# Editing a minibinder against a PhnB-like protein

The target was a bacterial PhnB-like domain-containing protein.

Target sequence: MPRISTYVNFPGNAEEAFLFYQSIFKTEFVNGIQRFGELPVDENQPPVPDSIQHMVLHIELPLLNDHILMASDAPAELGFSVSTGNNMHICVEPDSKEEAQRIFDGLSDGAVITMPIQDMFWGAYYGTLTDQFGINWMITFTAK

Starting binder: QSPKEIIEEAVTKKLTEEEYQETILLTLGSISELFRLGEKGKKEVNKYFNLLIKTYYNYKRQQQ

A model of the two together, with the target as the first chain:
């Protein structure tokens, strides 16, 4: 079955982000959290650095309609630099105004609200924000 | 050069910062896809995870 998923890199706080998203979308992680320190390292290789052992190697969270949000940490300790932009949004279209409000309010904790959720002239209940982790969201609901 | 060759060669190759970051992204993305395969991918995850860590230490040595 064809599908789309979203993959995001975090600088070391993917677990915090996904627990936050889980509390809002009310779904369960697919296969728990896979961490850097949980996989065996080859004989004769230096171990995973202590500072990153707890960080997320792989995590998946179903959002609406089984759209999977996935992530890995790309730790600064390994010399990787994660940056965020303003040009991509995850668009969430719940099936009621009440759910749109609830999800927007949840995501708003620690966010920069770029458009407060409100009735728009084209008939949608719509708002946008950048969440506390730098992810941009568009929440929209239109009655039939 | 295939993505597999890029990942495997990075463990010993002299890498620019750009090449290092591209390799890390490629390897993390590959590991993510292997997890999506479920049990089939698990053994391959360990291989690429170890290549990821080896690439880190190769690059770290270059920075000295």
């Amino acid at each position: 079955m064809p599908r789309i998923s979203t993959y995001v890199n975090f600088p070391g706080n993917a677990e915090e982000a996904f627990l936050f998203y889980q509390s809002i979308f009310k779904t369960e992680f697919v296969n728990g959290i896979q961490r850097f320190g949980e996989l065996p390292v080859d004989e004769n290789q230096p171990p995973v650095p202590d500072s990153i052992q707890h960080m997320v190697l792989h995590i998946e969270l179903p959002l609406l309609n089984d759209h999977i949000l996935m992530a890995s940490d790309a730790p600064a300790e390994l010399g990787f630099s994660v940056s965020t932009g303003n040009n991509m949004h995850i668009c969430v279209e719940p099936d009621s105004k009440e759910e749109a409000q609830r999800i927007f309010d949840g995501l708003s904790d620690g966010a920069v609200i770029t458009m407060p959720i409100q009735d728009m002239f084209w008939g949608a209940y719509y708002g946008t924000l950048t969440d506390q982790f730098g992810i941009n969201w568009m929440i929209t609901f239109t009655a039939k | 050069q295939s993505p597999k060759e890029i990942i495997e060669e990075a463990v010993t190759k002299k890498l620019t910062e750009e090449e290092y970051q591209e390799t890390i992204l490629l390897t993390l993305g590959s590991i993510s896809e292997l997890f999506r395969l479920g049990e089939k991918g698990k053994k391959e995850v360990n291989k690429y995870f170890n290549l990821l860590i080896k690439t880190y230490y190769n690059y770290k040595r270059q920075q000295q």

All structures and binding changes described here were predicted by a computational model, and none was measured.

## Trial 1: K54E

K54E reversed the charge of a lysine on the binder's third helix that formed a salt bridge with target D42 and lay against Q45. Placed in the starting design, it left predicted binding about where it was. The glutamate kept the Q45 contact and lost the salt bridge, suggesting that the ion pair contributed little. The starting design remained the incumbent.

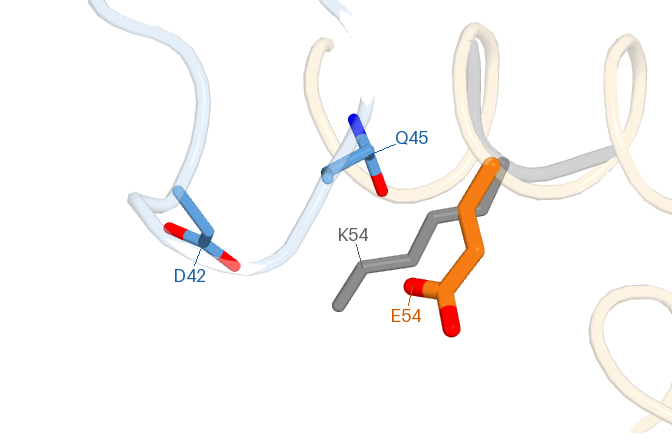
K54E beside target D42 and Q45, with the old side chain in gray, the new one in orange and target residues in blue. Here and below, any dashes link polar atoms that lie close in one sampled model; the text follows the consensus of the predictions, so the two can differ.

## Trial 2: K54M

K54M put an uncharged side chain in the same place, next to target D42 and Q45. What it did, basically, was leave modelled binding as it was. Methionine also rested against Q45, again implying that the salt bridge was dispensable. The incumbent kept its lysine.

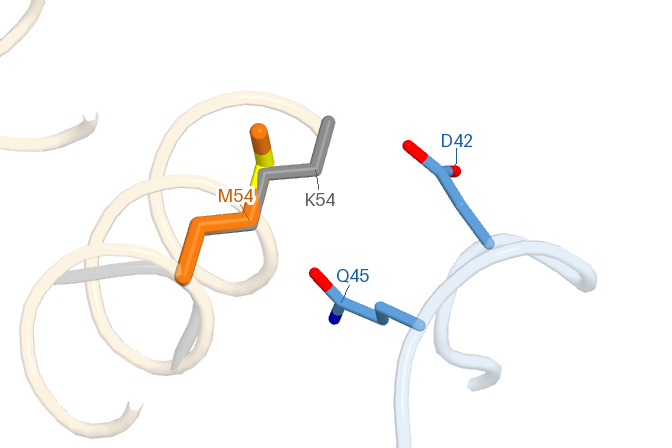
K54M with target D42 and Q45.

## Trial 3: F35T

F35T removed a ring on the second helix that sat against target Q34, L57 and H58. With this edit in the binder, computed binding roughly stayed put. The variant could not be placed reliably on the target, so its contacts could not explain the tolerance. It was not adopted.

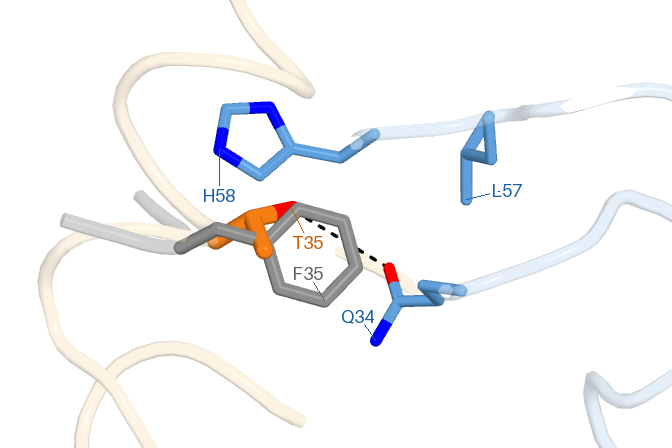
F35T near target Q34, L57 and H58.

## Trial 4: R36F

R36F replaced a second-helix arginine that touched target M70 and lay close to the similarly charged R3. The edit was expected to raise affinity greatly, and this design became the incumbent. The phenylalanine kept M70 and added target S5 and E60. Relief of charge repulsion and better packing probably both contributed.

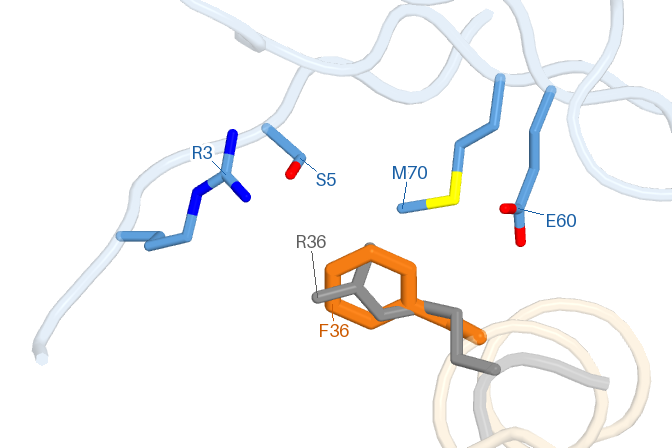
R36F among target R3, S5, E60 and M70.

## Trial 5: F35S/F36D/Y57D

F35S/F36D/Y57D exchanged three binder rings for small polar groups. F35 had touched target Q34, L57 and H58, and F36 had covered S5, E60 and M70. Y57, on the third helix, had leaned on target P46 and hydrogen-bonded to the P47 backbone.

In the incumbent, these edits shifted predicted binding very unfavorably and were discarded. No dependable pose emerged. Lost aromatic packing and an aspartate near target E60 were plausible causes, but could not be separated.

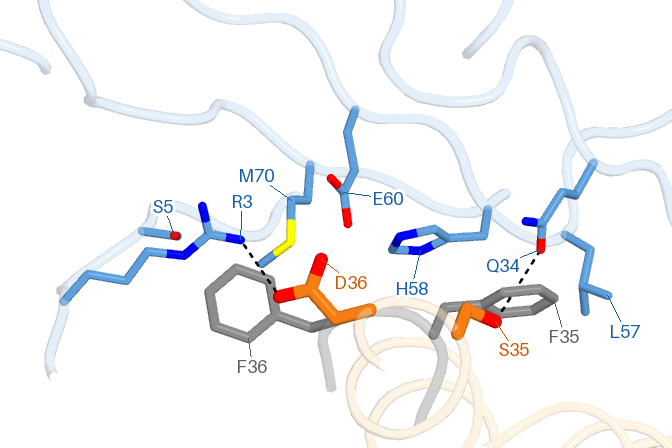
F36D and F35S with target residues including Q34, L57, H58, E60 and M70.

## Trial 6: F35M/N50Y/Y56N

F35M/N50Y/Y56N changed the ring beside target L57 and two third-helix residues. Binder N50 had hydrogen-bonded to target Q45 and the backbone of P40 and D42, while Y56 had touched target P49 and L78. The net effect was to reduce modelled binding sharply, and the incumbent stood. The new geometry was uncertain, though a bulky tyrosine seemed unlikely to reproduce the asparagine's hydrogen bonds.

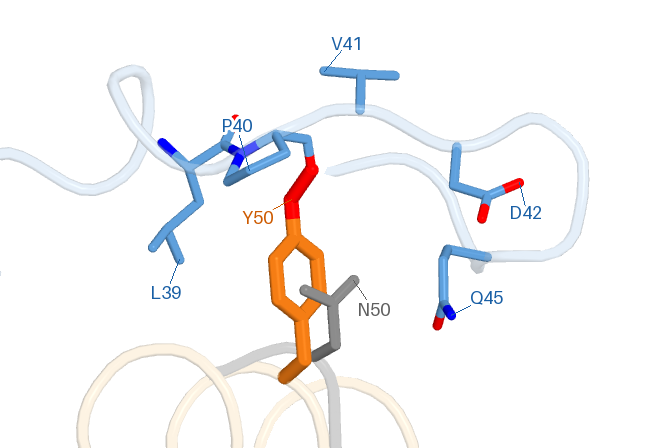
N50Y against target loop residues L39, P40, V41, D42 and Q45.

## Trial 7: L28F

L28F enlarged a second-helix leucine in contact with target S72, A74 and F80. When it was made, predicted binding held about steady, so leucine stayed. The ring kept those partners and reached the target's F36, while binder S32 switched its hydrogen bond from target H58 to Y7. The site apparently had room for more bulk without rewarding it.

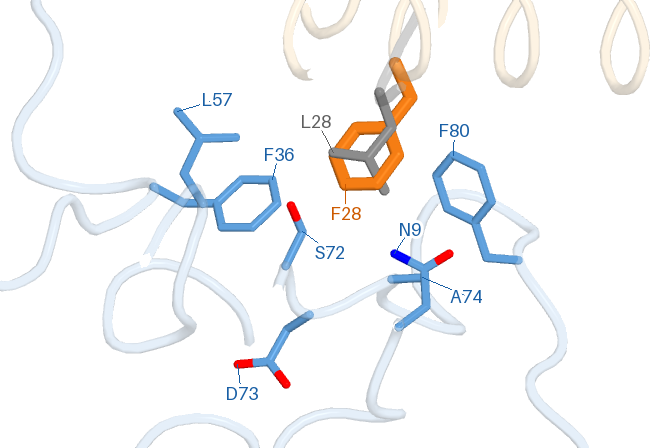
L28F with target residues including F36, S72, A74 and F80.

## Trial 8: L28V/F35M/Y57E

L28V/F35M/Y57E shortened the leucine by target S72, A74 and F80, replaced the ring by L57 and H58, and put an acid beside P46 and P47. The combination was expected to lower affinity greatly and was dropped. Without a trustworthy pose, the loss could not be traced to any one contact.

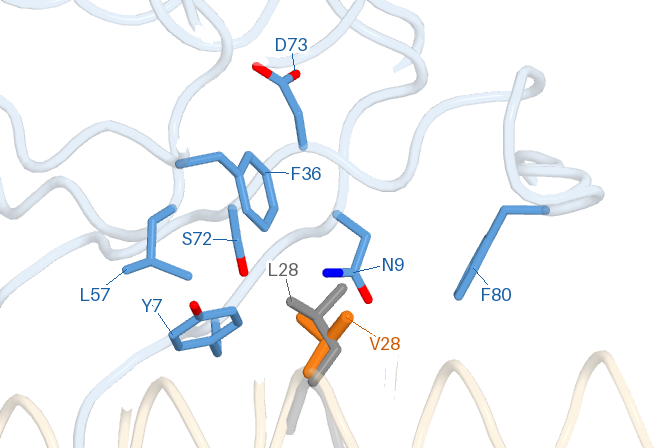
L28V, from the combined edit, near target F36, L57, S72 and F80.

## Trial 9: L28V

L28V was then made alone, at the same site facing target S72, A74 and F80. Placed in the incumbent, it shifted computed binding very unfavorably and was not kept. Valine reached only F80. Since phenylalanine had been tolerated, the position probably needed a side chain long enough to span the patch. Binder S32 changed partners just as it had with L28F, making that switch an unlikely cause.

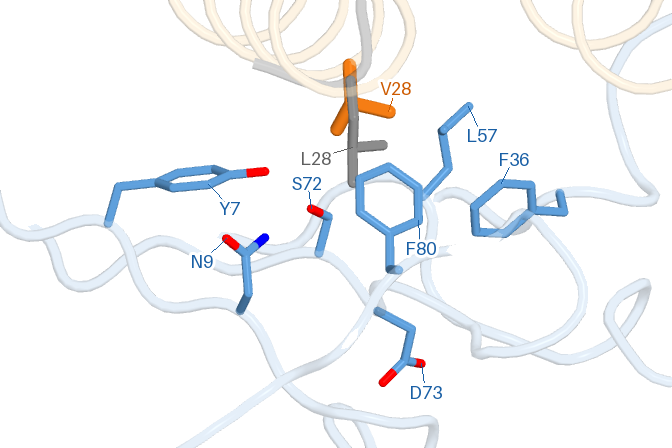
L28V alone, with target residues including Y7, S72 and F80.

## Trial 10: L25I/N50V/I53Q

L25I/N50V/I53Q altered a second-helix contact with target F80, the asparagine bonded to the target loop around P40, and a third-helix contact with target V48. What these edits did was cut predicted binding severely, leaving the incumbent in place. The pose was unresolved. Valine lacks side-chain hydrogen bonds and glutamine is a polar partner for V48, so either could have contributed.

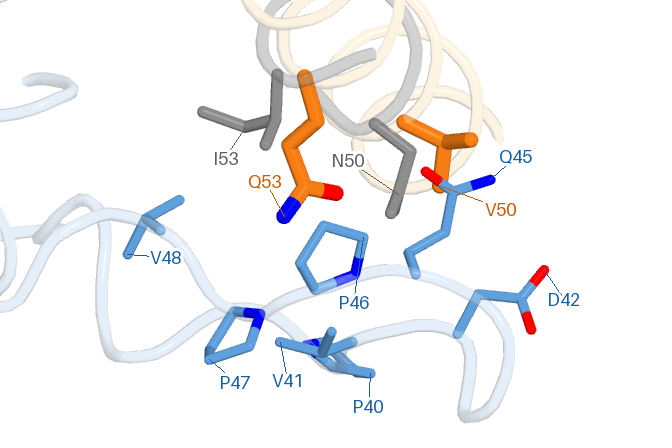
N50V and I53Q along target residues including P40, D42, Q45 and V48.

## Trial 11: Y57Q

Y57Q replaced the tyrosine that lay on target P46 and bonded to the P47 backbone. With this edit, modelled binding went down, and tyrosine was retained. Glutamine still touched P46 but missed the hydrogen bond. Aromatic rings stack well on proline, so the remaining contact was probably poorer too.

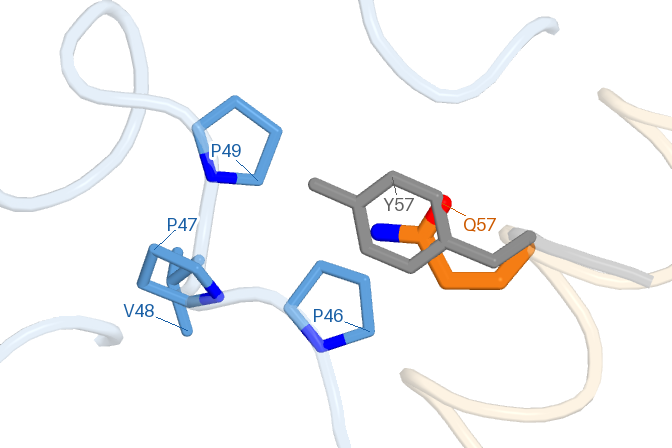
Y57Q beside target P46, P47, V48 and P49.

## Trial 12: V45A

V45A trimmed a third-helix valine that only grazed target L39. It was expected to raise affinity, and it joined R36F in the incumbent. Alanine made no persistent contact with the target, so direct contacts did not explain the gain. A smaller residue that favors helices may have helped the binder settle into shape.

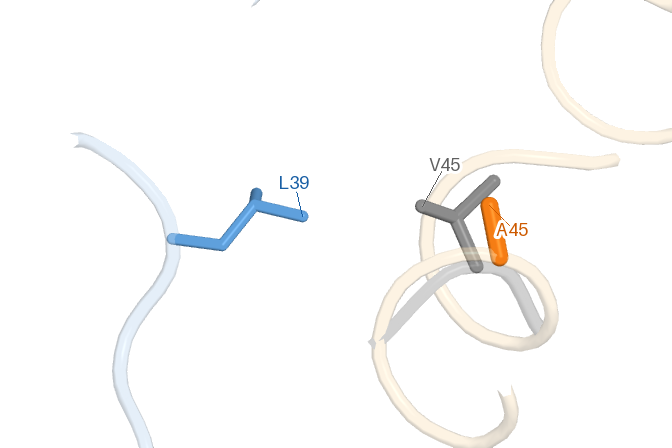
V45A near target L39.

## Trial 13: Q21K/L25I/Y57R

Q21K/L25I/Y57R changed a second-helix glutamine bonded to the target G79 backbone, the leucine on target F80, and the tyrosine at target P46 and P47. Introduced into the incumbent, the set shifted predicted binding unfavorably and was rejected. Binder K21 merely brushed G79, I25 still met F80, and R57 bonded to the backbone of P46 and P47. Losing either the G79 hydrogen bond or the tyrosine ring could have mattered.

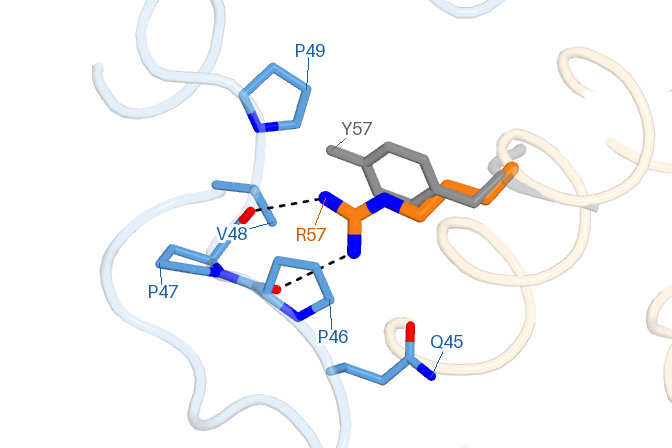
Y57R, from the combined edit, beside target Q45 through P49.

## Trial 14: F36G/I53V/K54Y

F36G/I53V/K54Y removed the binder ring that by now covered target R3, S5, E60, I68 and M70, shortened the isoleucine on V48, and replaced the lysine by D42 and Q45. Together, they reduced computed binding drastically, and none was kept. No reliable pose was found. Glycine was a reasonable suspect, since it leaves that patch bare and destabilizes helices, but it was not tested alone.

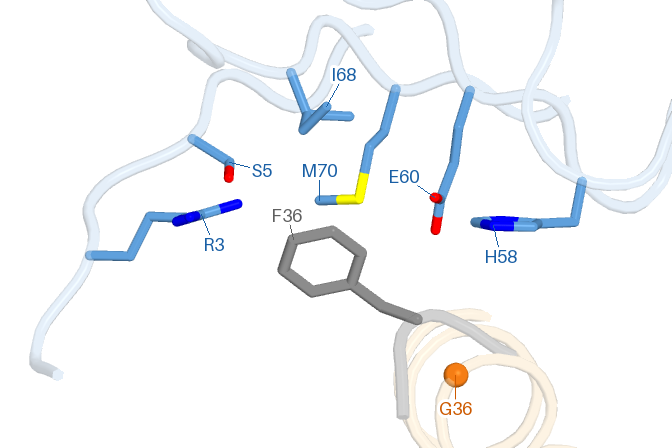
F36G facing target R3, S5, H58, E60, I68 and M70.

## Trial 15: Y57E

Y57E, this time alone, put an acid in place of the tyrosine at target P46 and P47. When it was made, predicted binding fell steeply, and the incumbent was unchanged. The variant's placement was uncertain, but glutamate offers neither a ring for proline nor a donor for a backbone carbonyl, which may explain why it fared worse than glutamine had.

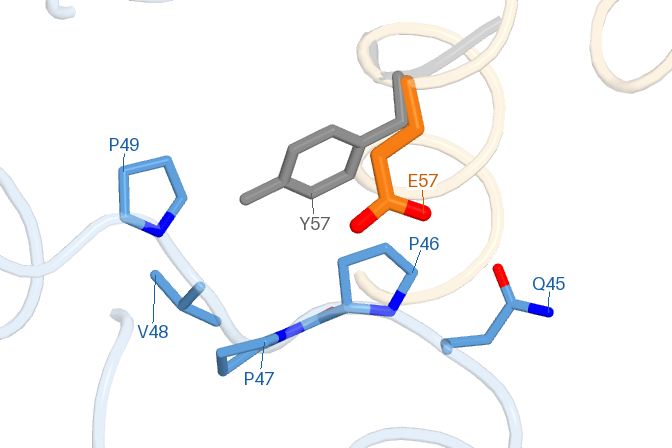
Y57E laid onto the earlier design's pose, with target Q45 through P49.

## Trial 16: P3E/G29P/K54A

P3E/G29P/K54A involved all three binder helices. P3, in the first, had no lasting target contact, G29, in the second, just reached target Y7, and K54 paired with target D42 and touched Q45. The combination was expected to raise affinity, and all three edits entered the incumbent.

Binder E3 stayed out of the interface, P29 rested against target Y7, and A54 bonded through its backbone to target Q45. Binder S32 also gained a hydrogen bond to target S72. Proline often disrupts helices, but here its packing against tyrosine may have paid off, although no variant isolated it.

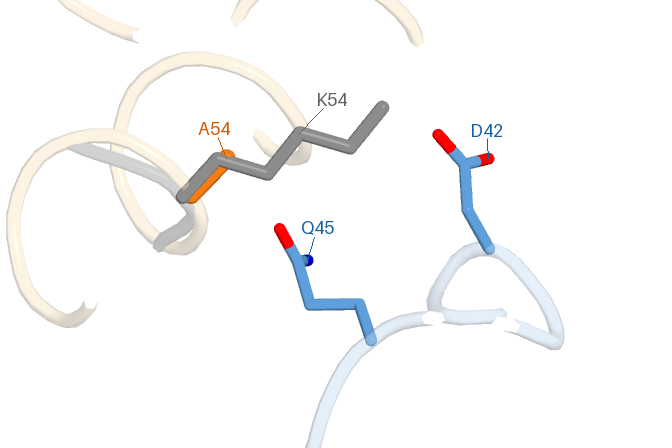
K54A with target D42 and Q45.

## Trial 17: Y20Q

Y20Q replaced a second-helix tyrosine that hydrogen-bonded to the backbone of target L78. In the incumbent, it shifted modelled binding very unfavorably and was set aside. The new contacts could not be established. Glutamine can donate a hydrogen bond, but perhaps lacked the reach and rigidity to make this one.

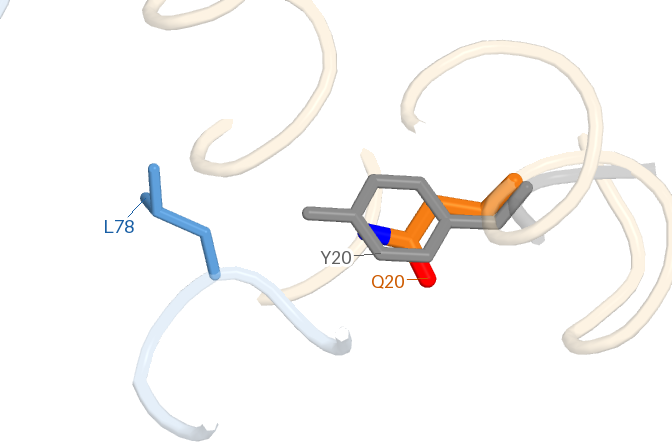
Y20Q near target L78.

## Trial 18: Y57R

Y57R alone replaced the tyrosine, which now touched target P46 and P49 while bonding to the P47 backbone. What it did was reduce predicted binding greatly, so the incumbent stood. Arginine kept P46 and bonded to target Q45 and the backbone of P46 and P47, but lost P49. The hydrogen bonds newly gained by binder S32 and A54 also disappeared. Polar contacts from a flexible side chain apparently could not replace a ring against prolines.

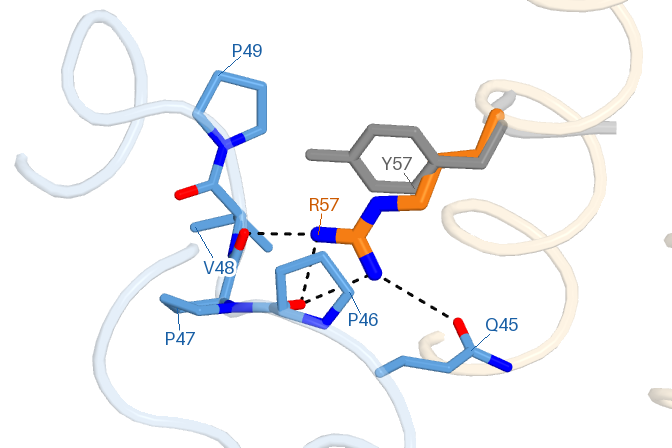
Y57R alone, with target Q45, P46, P47, V48 and P49.

## Trial 19: N46S

N46S shortened a third-helix asparagine that had only a glancing contact with target L39. With this edit in the binder, computed binding went far down, and asparagine was retained. Serine touched target P40 and bonded to its backbone, while binder Y20 and L52 picked up target L78. However, binder L28 lost target S72, P29 lost Y7, and S32 lost its bond to H58. The binder may have shifted at the expense of its second helix's fit.

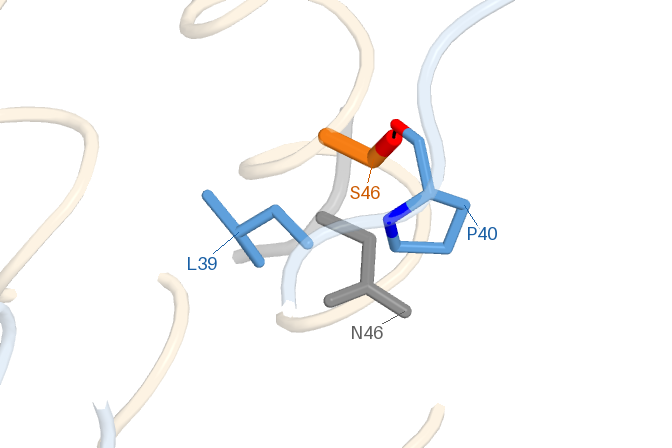
N46S beside target L39 and P40.

## The final design: P3E/G29P/R36F/V45A/K54A

The best design was the incumbent from trial 16, which was predicted to bind far better than the start and had a confidently modelled interface.

Final binder: QSEKEIIEEAVTKKLTEEEYQETILLTLPSISELFFLGEKGKKEANKYFNLLIATYYNYKRQQQ

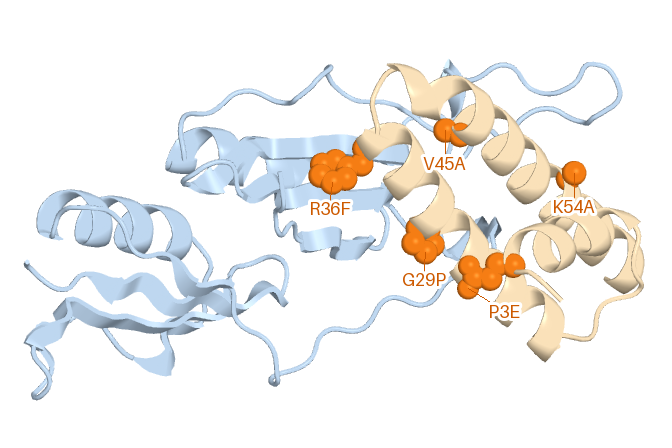
The whole final complex, with the target in pale blue, the binder in pale orange and side chains that differ from the start as orange spheres.

## What this target wanted from a binder

On the binder's second helix, the predictions favored phenylalanine over arginine at 36, facing target M70 and R3. Position 28 needed the reach of leucine or phenylalanine to span target S72, A74 and F80, and valine fell short. Tyrosine was preferred to glutamine at 20, where it bonded to the target L78 backbone. Binder Q21 and S32 supplied further hydrogen bonds, though neither was tested alone, while position 35 tolerated threonine with an uncertain pose.

On the third helix, the predictions favored tyrosine at 57 against the target's proline-rich loop, over glutamine, glutamate or arginine. They also preferred alanine to valine at 45 and asparagine to serine at 46. Binder F49, N50, I53 and Y56 provided hydrophobic packing and hydrogen bonds that looked worth preserving, although their individual contributions were not isolated. Position 54 did not need its salt bridge, and E3, P29 and A54 were favored only as a set.

Overall, the predictions favored well-fitted rings and hydrophobic side chains, and argued against placing a positive charge beside target R3 or giving up packing merely to add hydrogen bonds.